Interviewer: The target is a DUF2383 domain-containing protein from Bacillota: MKIYREIVRNTAMGAQSVDNIIGYIDCEKMKNLVLSQKETMEEFYQKAKSELSEKELEDAQTNPVQRMMLKAGVKMNAGINSSCSHLASMLIDGYNMGIESVQKCINELNRDGVDVPDLAKDLMKVYDKNIKALRAYL

The starting minibinder is: MSRAERAVRAFRKLVDAVKDGNDEDAAFKGMFYDAYPFGADDDDDDDDDDLEEAAEAIENMADEALEFVKRKKRQ

Designer: All structures and binding outcomes here are computed predictions, not measurements.

Interviewer: The first binder mutation is Phe38Tyr, in a loop, with no reliable starting pose to show what Phe38 touches. Which design binds more tightly?

Designer: The variant, by a large predicted margin, so it becomes the baseline. Tyr38 lies against target Ser101, Lys104 and Glu108, and hydrogen-bonds to Glu108 and the Cys105 backbone. The added hydroxyl probably anchors the ring at this polar site.

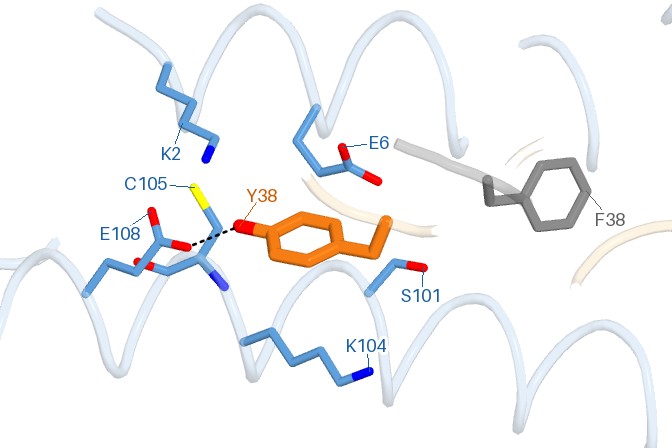
Phe38Tyr near target Ser101, Lys104, Cys105 and Glu108, with the old binder overlaid on the new pose (old side chain gray, new orange, target blue). These views use one predicted model apiece and draw its polar contacts as dashes; some don't hold up in repeat predictions, and the text doesn't count them.

Interviewer: In helix 2, Phe32 touches target Met13, Leu70 and Met97; Val69 in helix 3 has no lasting contact. Does Phe32Leu+Val69Ala strengthen binding?

Designer: Yes, predicted binding improves, and both mutations carry forward. Leu32 keeps only Met97, and binder Lys29 loses that residue, but binder Leu14, Phe28 and Tyr36 gain target Gly73, Asn77 and Met13, respectively. The smaller leucine may let its neighbors settle closer, though neither mutation is isolated.

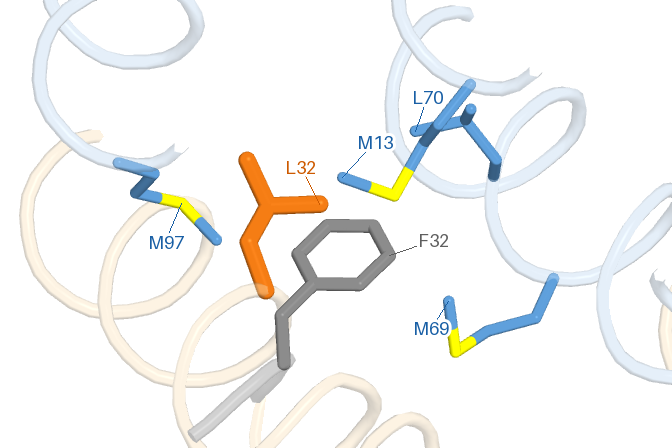
Phe32Leu beside target Met13, Leu70 and Met97.

Interviewer: Ala35 in helix 2 touches target Met69. Loop residue Tyr36 meets target Met13, Gln66 and Met69, and hydrogen-bonds to the Gln66 backbone. Is Ala35Pro+Tyr36Phe beneficial?

Designer: No, it is predicted to be very detrimental, leaving no dependable pose. Proline lacks a backbone amide hydrogen and may disrupt the helix, but the lost hydroxyl could also matter.

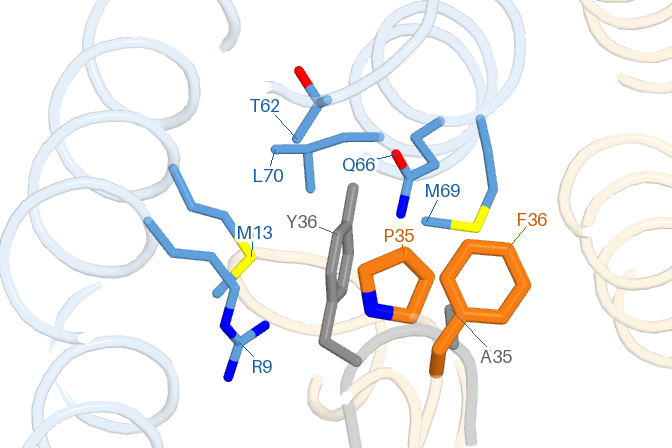
Ala35Pro+Tyr36Phe overlaid on the earlier pose, near target Met13, Gln66 and Met69.

Interviewer: Asp25 in helix 2 hydrogen-bonds to target Asn77 and His86, while Leu66 in helix 3 grazes target Lys75, Met76 and Ile80. How does Asp25Asn+Leu66His change affinity?

Designer: Predicted affinity falls sharply, and the binder's placement becomes uncertain. Removing the charge may weaken those hydrogen bonds, or histidine may suit its partly greasy surroundings poorly.

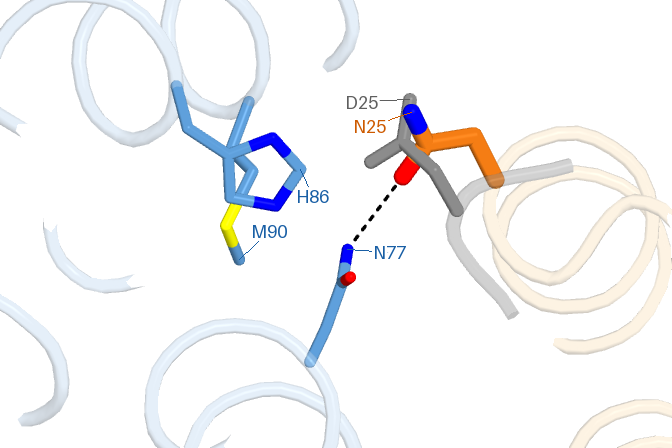
Asp25Asn beside target Asn77, His86 and Met90.

Interviewer: Leu51 in helix 3 rests on target Pro64 and Val65. Which binds more tightly, Leu51Glu or the baseline?

Designer: The baseline, by far, in the prediction. Glu51 retains only Val65, binder Ala55 loses target Pro64, and Tyr38 stops packing against target Glu108. A charge seems ill suited to this nonpolar patch.

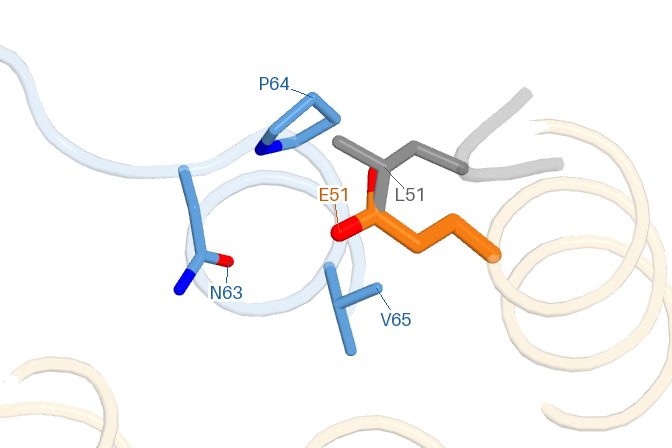
Leu51Glu beside target Pro64 and Val65.

Interviewer: Asp25Glu+Tyr33Glu changes the partner of target Asn77 and His86, plus a helix 2 ring touching target Met97 and Glu100. Does binding strengthen?

Designer: No, modelled binding weakens greatly, with no reliable pose. Glu25 may be too long for the original hydrogen bonds, and Glu33 could repel Glu100.

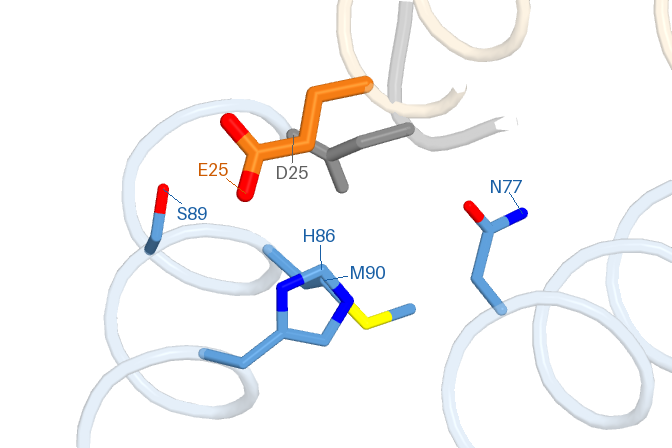
Asp25Glu beside target Asn77 and His86.

Interviewer: Leu32 touches target Met97, and Ala62 in helix 3 sits against target Ala72 and Met76. Can Leu32Phe+Ala62Glu be considered helpful?

Designer: No, the predicted harm is large. Phe32 regains target Leu70, and Glu62 forms a salt bridge with target Lys75. Other contacts appear too, but binder Asp63 loses its own Lys75 bridge, while Val18 and Ala55 lose target Ile80 and Pro64. The larger side chains may shift the helices out of a better fit.

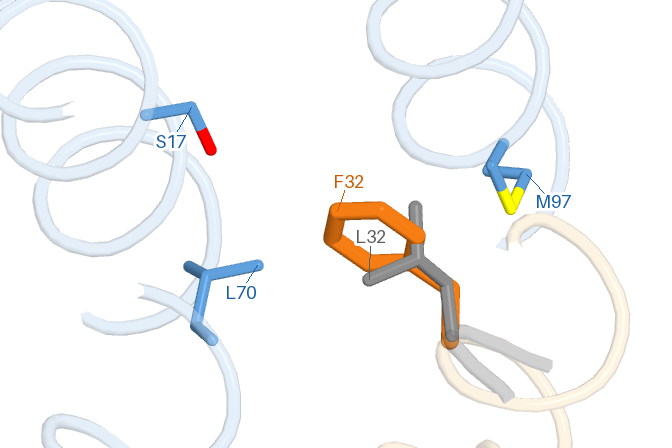
Leu32Phe beside target Leu70 and Met97.

Interviewer: What happens to affinity with Tyr33Ser, replacing the ring against target Met97 and Glu100?

Designer: Predicted affinity drops steeply. Ser33 only brushes Met97, suggesting that this site needs the ring's reach and packing surface.

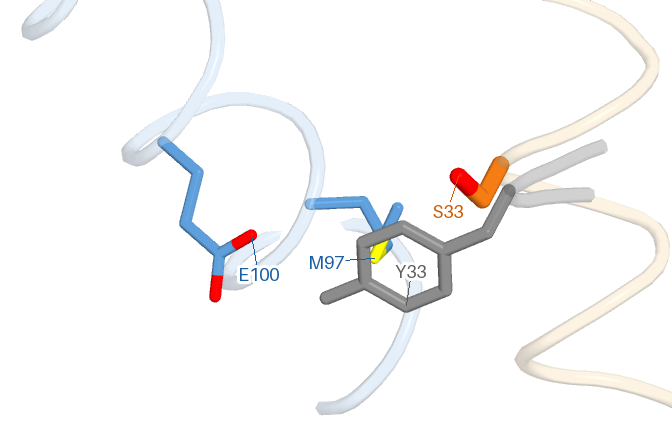
Tyr33Ser beside target Met97 and Glu100.

Interviewer: Val15 in helix 1 contacts target Met76, and Ile58 in helix 3 contacts target Met68 and Met69. How does Val15Phe+Ile58Val compare with the baseline?

Designer: The baseline is expected to bind much more tightly. The variant has no trustworthy pose. Phenylalanine might crowd one methionine, or valine leave a gap beside the others.

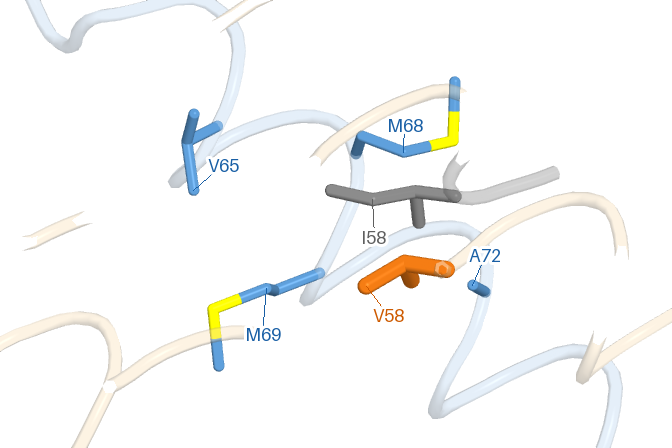
Ile58Val beside target Met68 and Met69.

Interviewer: Tyr36 lies on target Met13, Gln66 and Met69, and Tyr38 on target Glu6, Ser101, Lys104, Cys105 and Glu108. Does Tyr36Glu+Tyr38Leu tighten binding?

Designer: No, computed binding is far weaker. Glu36 now hydrogen-bonds to target Ser101, while Leu38 skims target Met69. The loop appears to shift without its two rings.

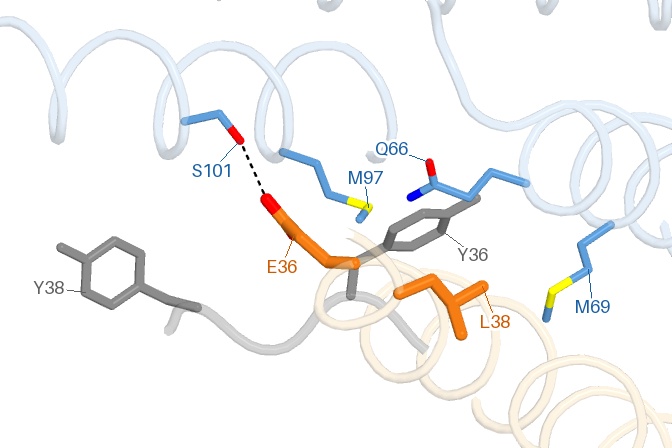
Tyr36Glu+Tyr38Leu near target Met69 and Ser101, with the old binder overlaid on the new pose.

Interviewer: Glu24 in helix 2 touches target Ile80, which Leu66 also grazes. Is Glu24Met+Leu66Met beneficial?

Designer: No, it is predicted to be detrimental. Met24 meets target Asn77 and Ile80, and Met66 meets target Met76, Gly79 and Ile80. These fuller contacts don't explain the decline.

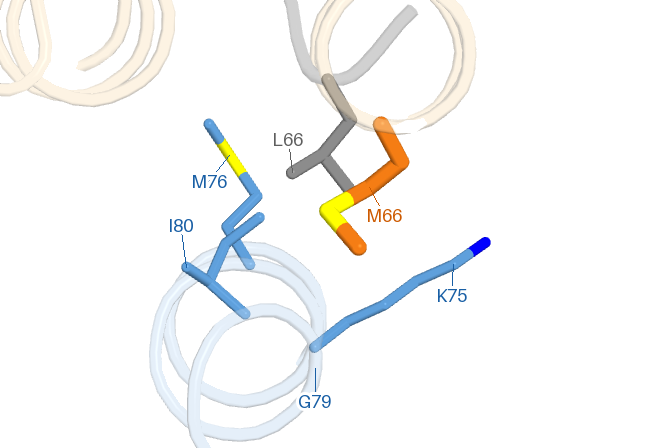
Leu66Met beside target Met76, Gly79 and Ile80.

Interviewer: Phe28 in helix 2 covers target Gly73, Val74, Asn77 and Met90, and Tyr38 hydrogen-bonds to target Glu108. Describe the effect of Phe28Leu+Tyr38Glu.

Designer: Predicted affinity falls a long way, and no clear pose emerges. Both rings are gone, and Glu38 may be repelled by target Glu6 and Glu108.

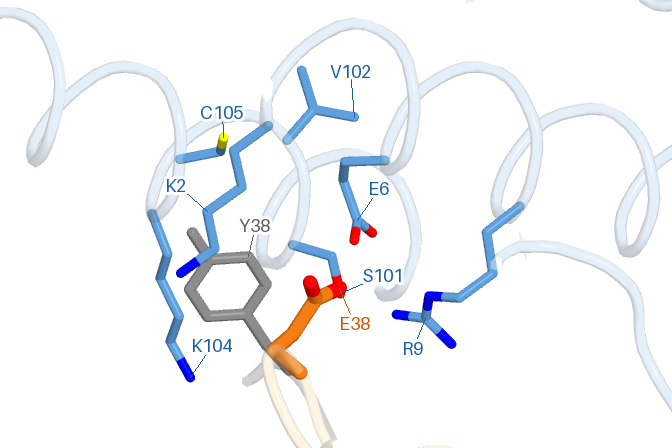
Tyr38Glu overlaid on the earlier pose, near target Glu6, Ser101 and Lys104.

Interviewer: Take Phe28Leu alone, at that same patch. Does the variant or the baseline bind more tightly?

Designer: The prediction strongly favors the baseline. This mutation is enough to leave the pose uncertain. Target Gly73 has no side chain, so it probably offers a shallow surface that a flat ring covers better than branched leucine.

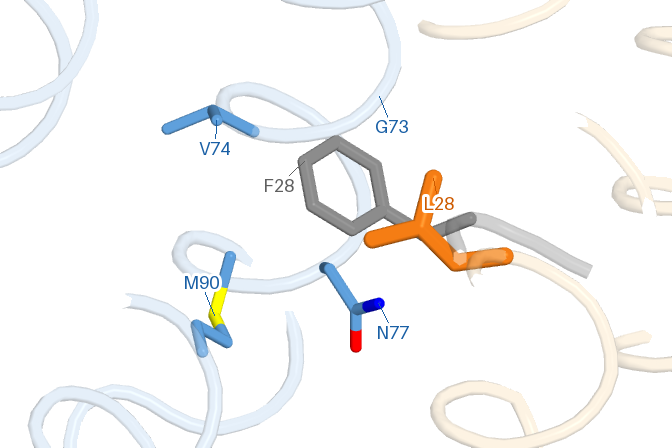
Phe28Leu beside target Gly73, Val74, Asn77 and Met90.

Interviewer: Leu32Pro+Tyr36Arg replaces the leucine on target Met97 and the ring on target Met13, Gln66 and Met69. Does stronger binding result?

Designer: No, predicted binding is much weaker, without a convincing pose. Proline may break helix 2, and arginine would bring charge among methionines.

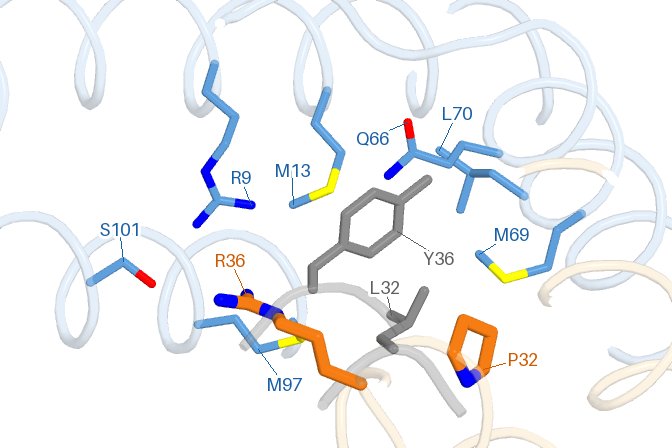
Leu32Pro+Tyr36Arg overlaid on the earlier pose, near target Met13, Gln66 and Met97.

Interviewer: Tyr36 hydrogen-bonds to the target's Gln66 backbone, while Lys70 in helix 3 makes no consistent contact. Can Tyr36Phe+Lys70Leu be regarded as beneficial?

Designer: Yes, it is predicted to help, and both mutations join the baseline. Phe36 gives up that bond and target Met69, but nestles among target Met13, Thr62, Gln66, Leu70 and Met97. Leu70 of the binder just reaches target Gly79, and Leu14 loses target Gly73. The largely nonpolar pocket may prefer phenylalanine, though the credit can't be separated. Proline now looks the likelier problem in Ala35Pro+Tyr36Phe.

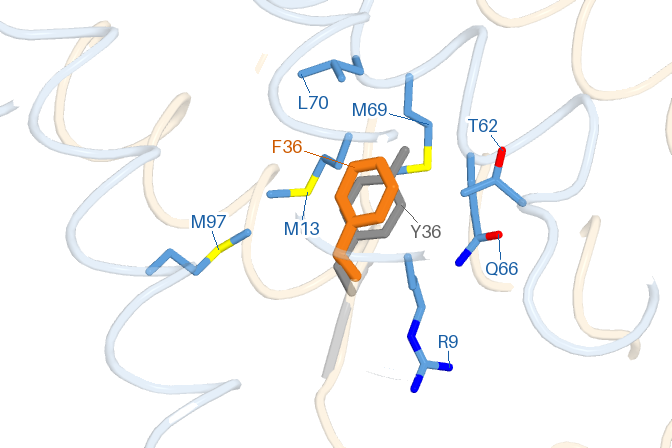
Tyr36Phe beside target Met13, Thr62, Gln66, Leu70 and Met97.

Interviewer: Val15 touches target Met76, while Ala35 touches target Met69 and hydrogen-bonds through its backbone to target Gln66. How does affinity respond to Val15Ala+Ala35Pro?

Designer: Computed affinity falls heavily. Ala15 scarcely reaches Met76, and Pro35 keeps Met69 without the hydrogen bond. Binder Asp34 gains bonds to target Arg9 and Gln66, but Leu14, Val18 and Asp25 lose their links to target Met76, Ile80 and Asn77. Looser helix 1 packing and a distorted helix 2 could both contribute.

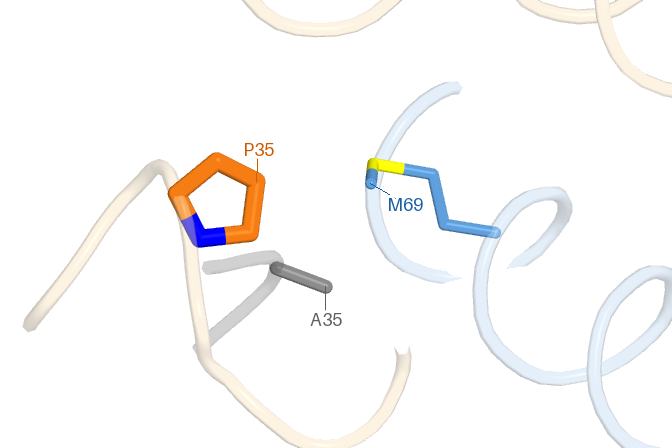
Ala35Pro beside target Met69.

Interviewer: Phe28Leu+Ala35Pro changes the ring over target Gly73 and the alanine on target Met69. Which binds more tightly, this design or the baseline?

Designer: The baseline, by a wide predicted margin. The variant cannot be placed reliably, as with Phe28Leu alone, so proline's share is unclear.

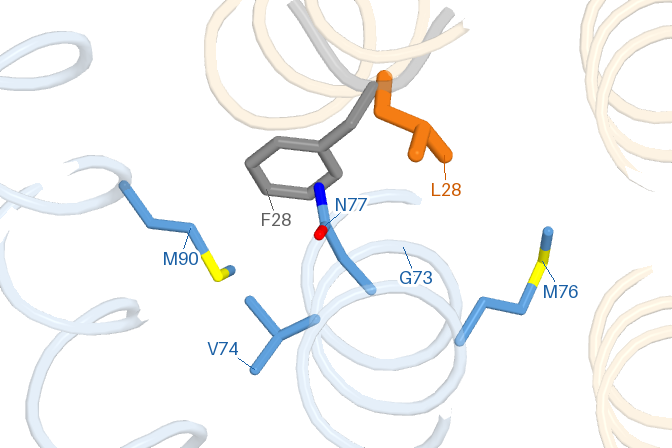
Phe28Leu beside target Gly73, Val74, Asn77 and Met90.

Interviewer: Which design is best overall?

Designer: The one carrying Phe32Leu+Tyr36Phe+Phe38Tyr+Val69Ala+Lys70Leu, which has a confidently modelled interface and far better predicted binding than the start: MSRAERAVRAFRKLVDAVKDGNDEDAAFKGMLYDAFPYGADDDDDDDDDDLEEAAEAIENMADEALEFALRKKRQ

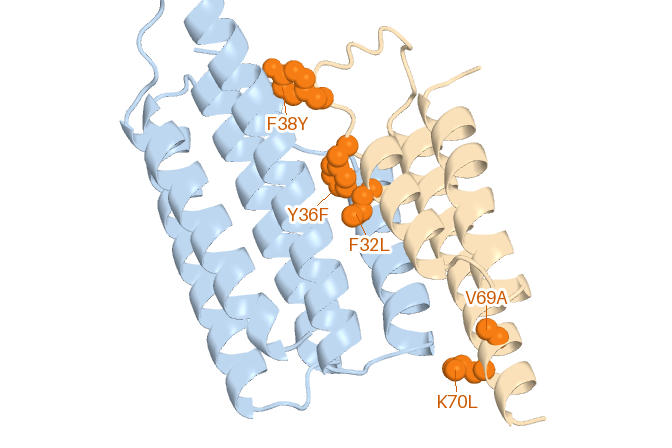
The final complex, with the target pale blue, the binder pale orange and side chains that differ from the start as orange spheres.

Interviewer: What does this target want from a binder?

Designer: The predictions favor nonpolar cover for its methionine-rich surface, held in place by polar contacts. Single mutations give the clearest evidence: the binder does best with a hydrogen-bonding tyrosine at 38, aromatic rings at 28 and 33, and nonpolar leucine at 51.

Paired mutations more tentatively support Leu32, Phe36, Asp25 facing target Asn77 and His86, Val15 and Ile58 against methionines, and small alanines at 35 and 62. Binder Phe11, never varied, also covers target Met69 and Met76.

The predictions disfavor proline in helix 2, charges at packing positions and trimming the key rings. Extra contacts alone do not ensure better predicted binding.